# A nanobody against a general stress protein from Hyphomicrobiales

The binder covers a mixed surface on this Hyphomicrobiales general stress protein: a largely nonpolar helical patch with an exposed tryptophan, neighbouring strands, and loops that carry charged side chains. All structures and binding changes here come from a computational model, not from measurement.

Target: MVDLSKTKNDPLQQLWDIVDDTRAGMLGVEGDLQHMQPMAPQLEKESNSLWFYTRSDSDLVKAVGTSARARFCLISKDHDYHTSLVGVISENKSREHIDKFWSPVVGAWFENGKDDPLLTMLQMKLDDAAIWASSNSTLRFGWEIAKANLTGKEPDLGVHTQIALPH

Starting nanobody: QVQLVESGGGLVQAEGSLRLSCLVSGDVFFLALMGWYRQAPGKQREFVARISFDGSTKYADSVRGRFTISKDNSKKTLYLQMGSLQPEDTAVYYCRLVWLDLYWGQGTQVTVSS

Numbering is sequential along each chain, rather than by an antibody scheme. At the outset, the binder's L33 (CDR1) and V98 (CDR3) lie against target W109, with V98 also reaching A108. Further along CDR3, W99 covers target P38, L100 meets target R23 and A24, and D101 forms a salt bridge with R23. In CDR2, R50 and K58 both pair with target E111. Each step mutates the parent sequence, meaning the best design so far, and is compared with it.

1. A32F+L33F+L102I outperforms the starting sequence in silico and becomes the parent. In CDR1, where A32 made no lasting contact, F32 reaches target P38 and W109, while F33 keeps the contact with W109. In CDR3, I102 settles against target P104, V105 and A108, which leucine only grazed. Binder W99 gains a backbone hydrogen bond to W109, although K58 loosens from E111. Fuller coverage of nonpolar surface is the likely benefit, but the three contributions cannot be separated.

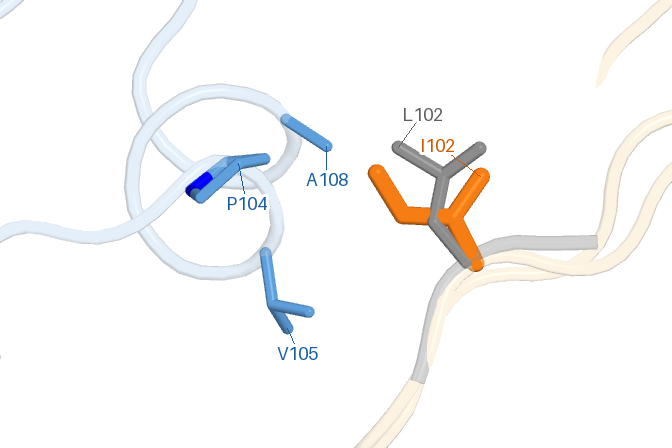
L102I beside target P104, V105 and A108, with the old side chain gray, the new one orange and target residues blue. These views use one predicted model apiece and draw its polar contacts as dashes; a bond that most other predictions lack is treated as absent in the text.

2. K58R+V98L+L100F+D101Q is a much poorer predicted binder. The model cannot place it reliably, so any explanation rests on the parent's contacts. Glutamine removes the charge that paired with target R23, and larger side chains at binder positions 98 and 100 may crowd the sites at target A108 and A24.

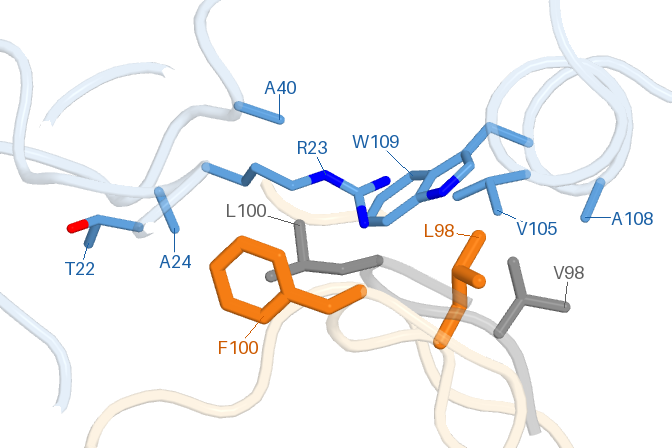
L100F and V98L near target R23, A24, A108 and W109.

3. With F32L+F33L+R50K+I102V, predicted binding is weaker. Both CDR1 leucines still touch target W109, but L32 falls short of P38. The smaller V102 retains only V105 of its three helical partners, and binder W99 stops packing against W109. K50 preserves the salt bridge to target E111, so thinner nonpolar packing seems the likelier cause.

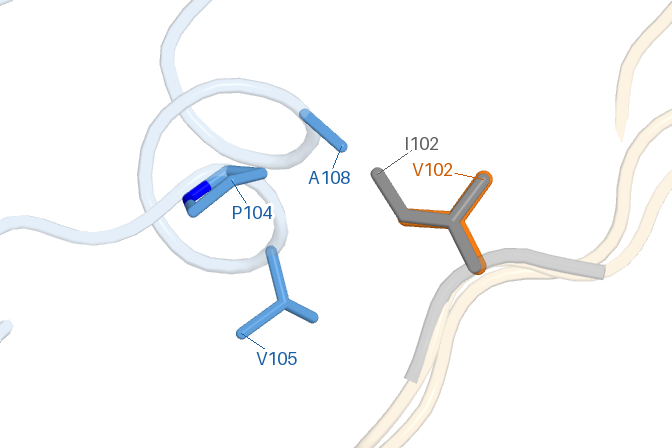
I102V against target P104, V105 and A108.

4. F32L+R96L+D101R+I102L underperforms badly in silico. No dependable binding mode emerges. Arginine at binder position 101 would face target R23, turning attraction into repulsion. The leucines at 32 and 102 also restore side chains that covered less of the target earlier, while the displaced R96 had only brushed target A108.

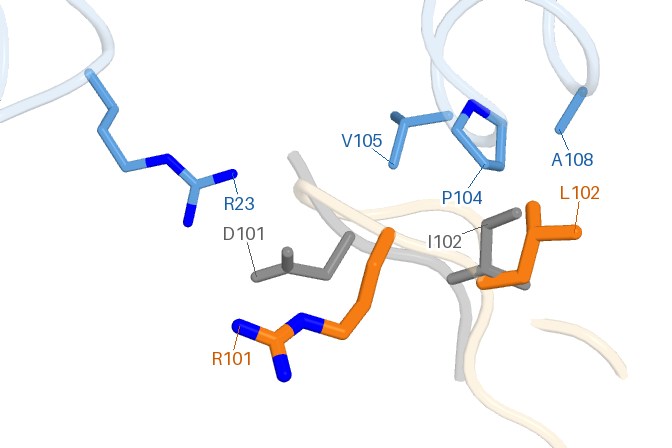
I102L and D101R, overlaid on the parent's pose, with target R23, P104, V105 and A108.

5. F33W+W99H+L100D+D101N is predicted to destabilize the complex severely. Its placement is uncertain. Histidine offers less surface than W99 laid against target P38 and W109, aspartate puts a charge where L100 met target A24, and asparagine cannot form a salt bridge with R23. Moving the negative charge one position along CDR3 does not rescue this combination.

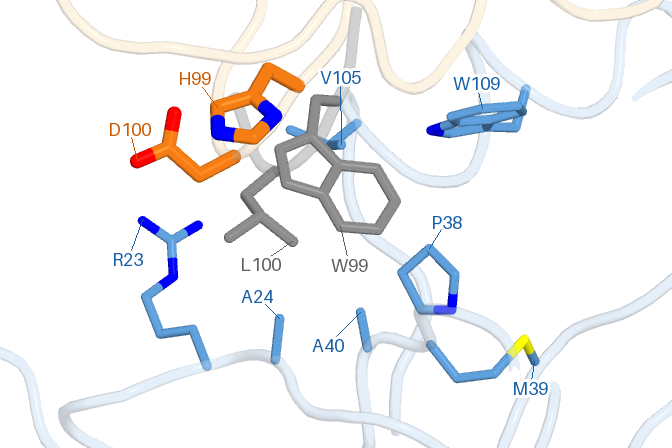
W99H and L100D, superimposed on the parent complex, near target R23, A24, P38 and W109.

6. Predicted binding is far weaker for F33K+V98T+L100N. The model settles on no clear arrangement. All three mutations put polar groups where the parent packs nonpolar side chains, against target W109, A108, A24 and R23. Threonine nearly matches valine in shape, but burying its hydroxyl without a hydrogen-bond partner would be costly.

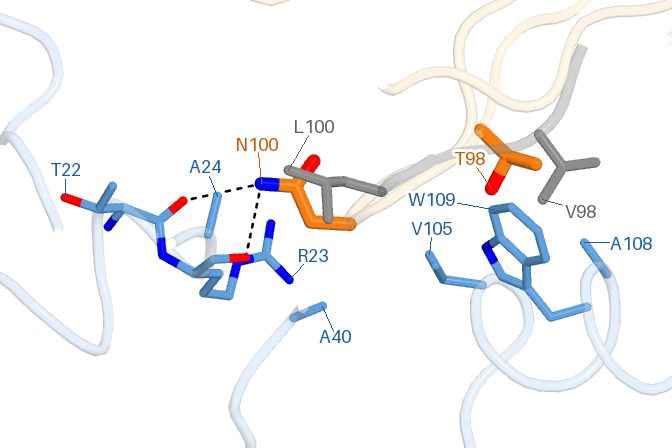
L100N and V98T with target R23, A24, A108 and W109.

7. F33P+K58D underperforms the parent by a wide margin in silico. The interface is left undefined. Proline removes the aromatic ring that lay against target W109 and may distort the end of CDR1. Binder K58 had little contact left to lose, but an aspartate there could repel nearby target E111.

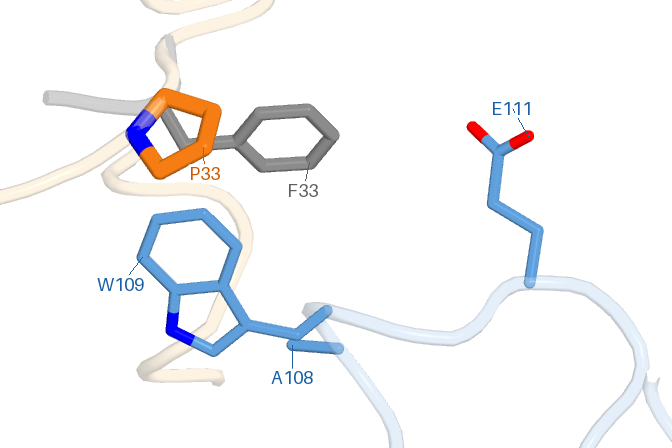
F33P, placed in the parent's pose, beside target A108, W109 and E111.

8. F29P+F30S+F53D+S56R is a better predicted binder and is carried forward. In CDR1, P29 finds target P38, which F29 did not steadily reach; position 30 stays out of contact. In CDR2, F53 only skimmed target W109, whereas D53 packs against it and forms a salt bridge with target R55, as does the unmutated binder D54. R56, replacing a serine with no partner, pairs with target D57 but sits near the like charge of R55. Binder F33 now also touches E111, while W99 gives up packing on W109. The new charge pairs plausibly help, though none is tested alone.

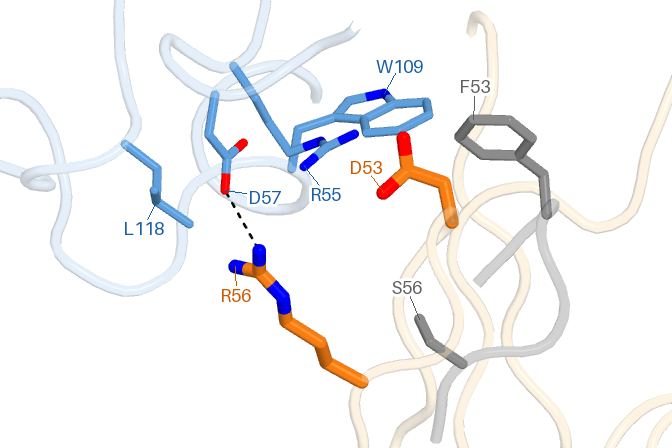
S56R and F53D among target R55, D57, W109 and L118.

9. F33Y+D53I+R56L+R96L is predicted to destabilize the complex greatly. There is no trustworthy pose to inspect. Nonpolar replacements at binder positions 53 and 56 cannot keep the salt bridges to target R55 and D57, and tyrosine adds a hydroxyl to the ring lying against W109 and E111.

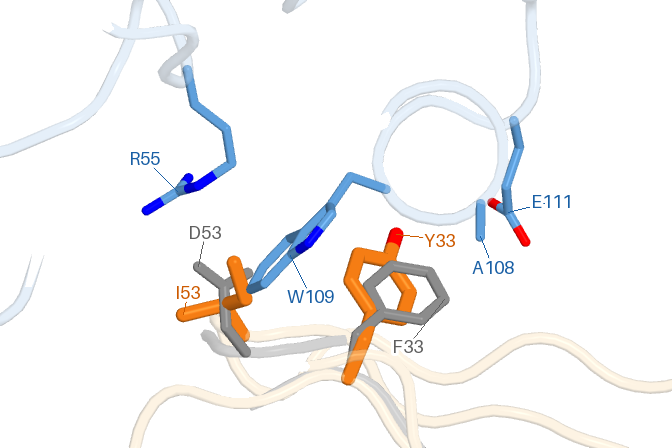
F33Y and D53I, overlaid on the parent's pose, near target R55, W109 and E111.

10. For R50V+W99Y, predicted binding is much weaker. The binder's orientation becomes uncertain. Valine cannot supply the salt bridge to target E111, which even lysine maintained. Tyrosine is aromatic but smaller than W99, which in this parent spans target A24, P38 and M39. Either change could account for the loss.

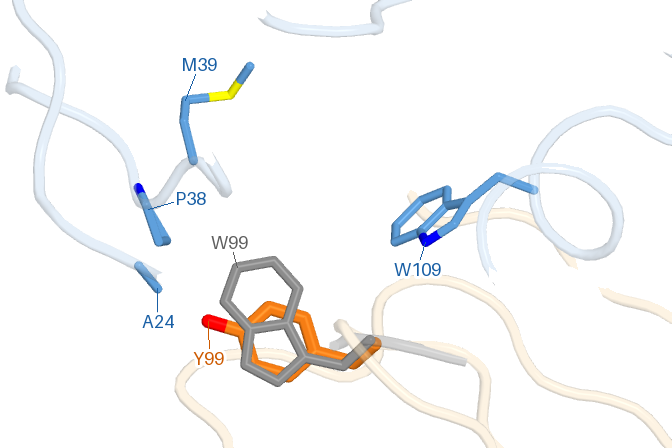
W99Y, set into the parent complex, with target A24, P38, M39 and W109.

11. S52T+T57I outperforms the parent in silico and replaces it. Neither CDR2 position holds a steady contact with the target before or after, and binder R56 even loses its salt bridge to target D57. The contacts do not explain the gain. The added bulk might support the shape of the loop, but that is conjecture.

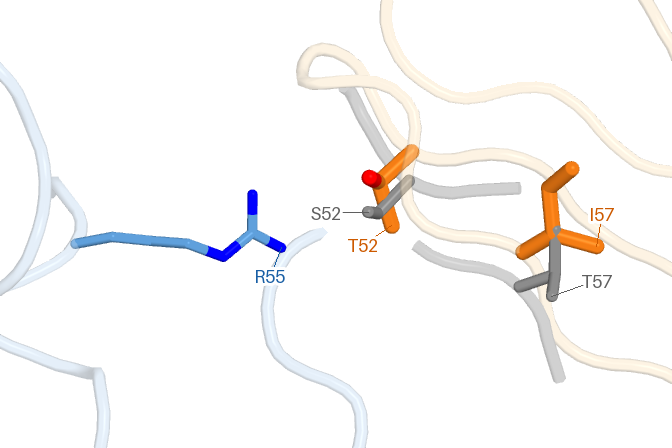
S52T and T57I in the vicinity of target R55.

12. D53W+R56F+V98I+I102N makes a far poorer predicted binder. The model finds no convincing fit. Tryptophan removes the charge facing target R55, and asparagine brings a polar amide to the nonpolar V105 and A108. I98 may also crowd target A108 and W109. Any relief from removing the like charge of binder R56 is not enough to compensate.

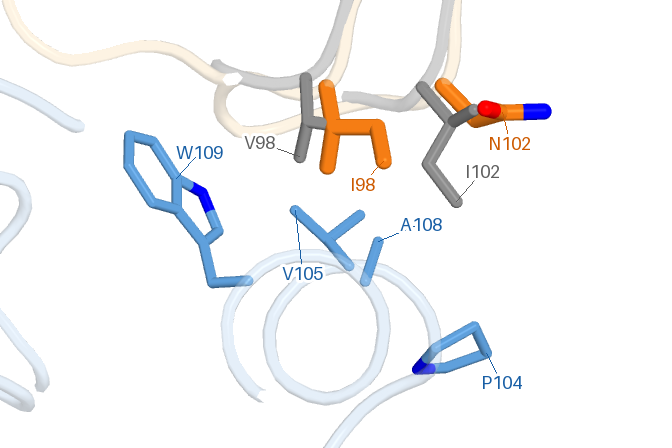
V98I and I102N, superimposed on the parent's pose, along target P104, V105, A108 and W109.

13. P29L+T52N+R56L+D101Q falls far behind the parent in silico. Its binding geometry is unresolved. Binder positions 52 and 56 had no evident favorable contacts to lose. Suspicion therefore falls on the loss of the D101 salt bridge to target R23, and on replacing the rigid proline that rests against target P38.

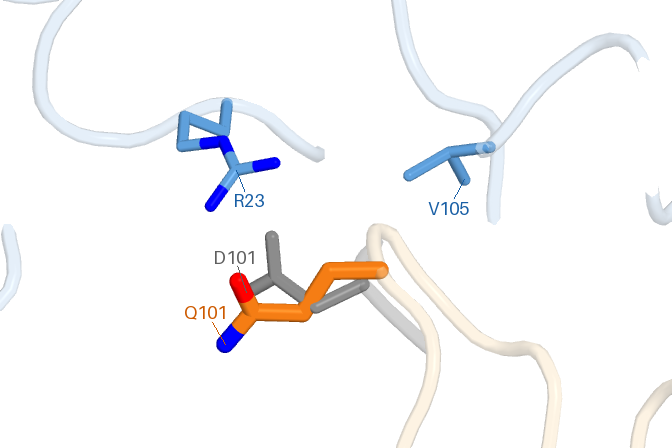
D101Q, placed in the parent's pose, near target R23 and V105.

14. P29F+F33Y+R50Y+L100Q gives sharply weaker predicted binding. No arrangement is well supported. Y50 cannot pair ionically with target E111, Q100 makes the contact with target A24 polar, and F29 restores a residue that previously missed P38. These changes obscure any separate effect of the hydroxyl at binder position 33.

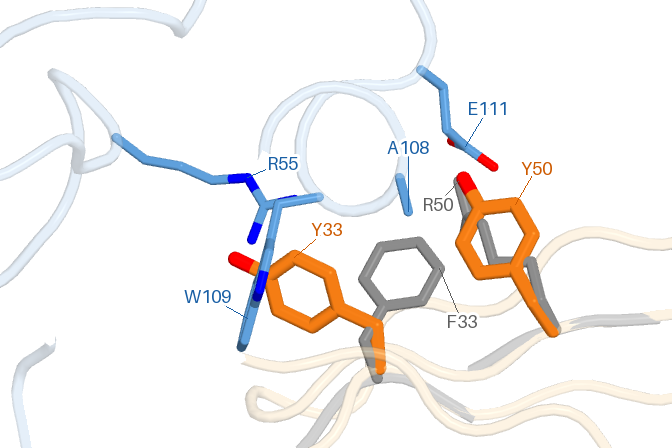
F33Y and R50Y, overlaid on the parent complex, with target R55, A108, W109 and E111.

15. F33H+D54F+L100K+I102V is predicted to be strongly destabilizing to the complex. The model is unsure where it sits. K100 would bring a positive charge beside target R23, while H33 and V102 offer less nonpolar surface to W109 and the rest of the helical patch. F54 removes a negative charge near target R55, although that contact was by now marginal.

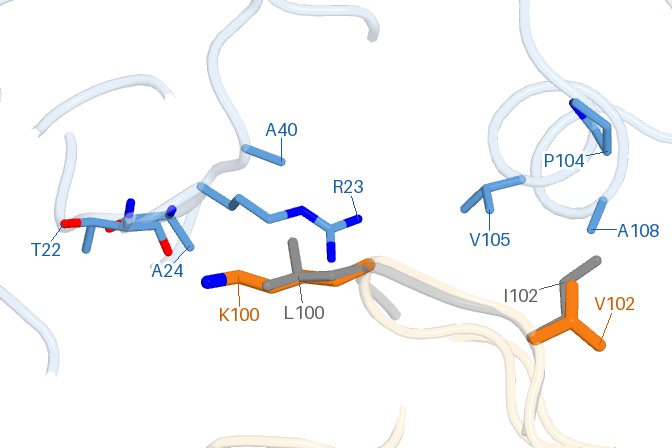
L100K and I102V, set into the parent's pose, near target R23, A24, V105 and A108.

16. R50K+L100P+D101Q is a substantially poorer predicted binder. It too lacks a reliable placement. Lysine kept the salt bridge to target E111 in step 3, which points toward the CDR3 pair. Proline could disturb the backbone hydrogen bond from binder position 100 to target R23, and glutamine removes the adjoining salt bridge.

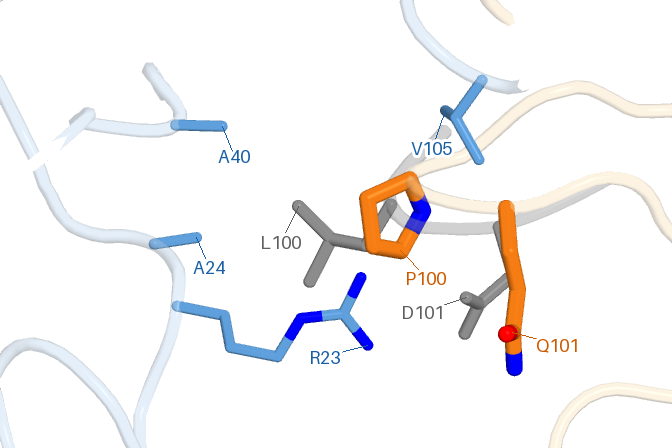
L100P and D101Q, superimposed on the parent complex, beside target R23 and A24.

The best design is the product of step 11, which also carries the mutations of steps 1 and 8. Its predicted binding is far stronger than that of the starting nanobody, and its interface is modelled with confidence.

Final nanobody: QVQLVESGGGLVQAEGSLRLSCLVSGDVPSLFFMGWYRQAPGKQREFVARITDDGRIKYADSVRGRFTISKDNSKKTLYLQMGSLQPEDTAVYYCRLVWLDIYWGQGTQVTVSS

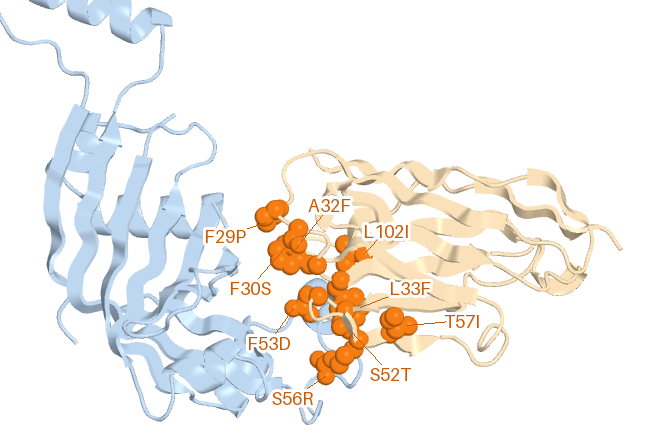
The whole final complex, with the target pale blue, the binder pale orange and side chains that differ from the start as orange spheres.

## What the predictions favor

Because every step combines mutations, preferences at single positions remain inferences. The predictions favor a nonpolar centre around target W109 and P38, supplied by the binder's F32, F33 and V98, with P29 at the edge. They also favor a large aromatic, W99, across target A24, P38 and M39, and a branched hydrophobe, I102, against target V105 and A108.

Around this centre, three target charges are met by opposite ones: E111 by binder R50, R55 by binder D53, and R23 by binder D101. The neighbouring L100 adds packing and a backbone hydrogen bond at R23. Every variant that replaces L100 or D101 fares far worse in silico, whereas the salt bridge to target D57 appears dispensable.

The changes to avoid, on these predictions, are neutralizing or reversing the three paired charges, shrinking the nonpolar contacts or making them polar, enlarging V98, and placing proline at binder position 33 or 100.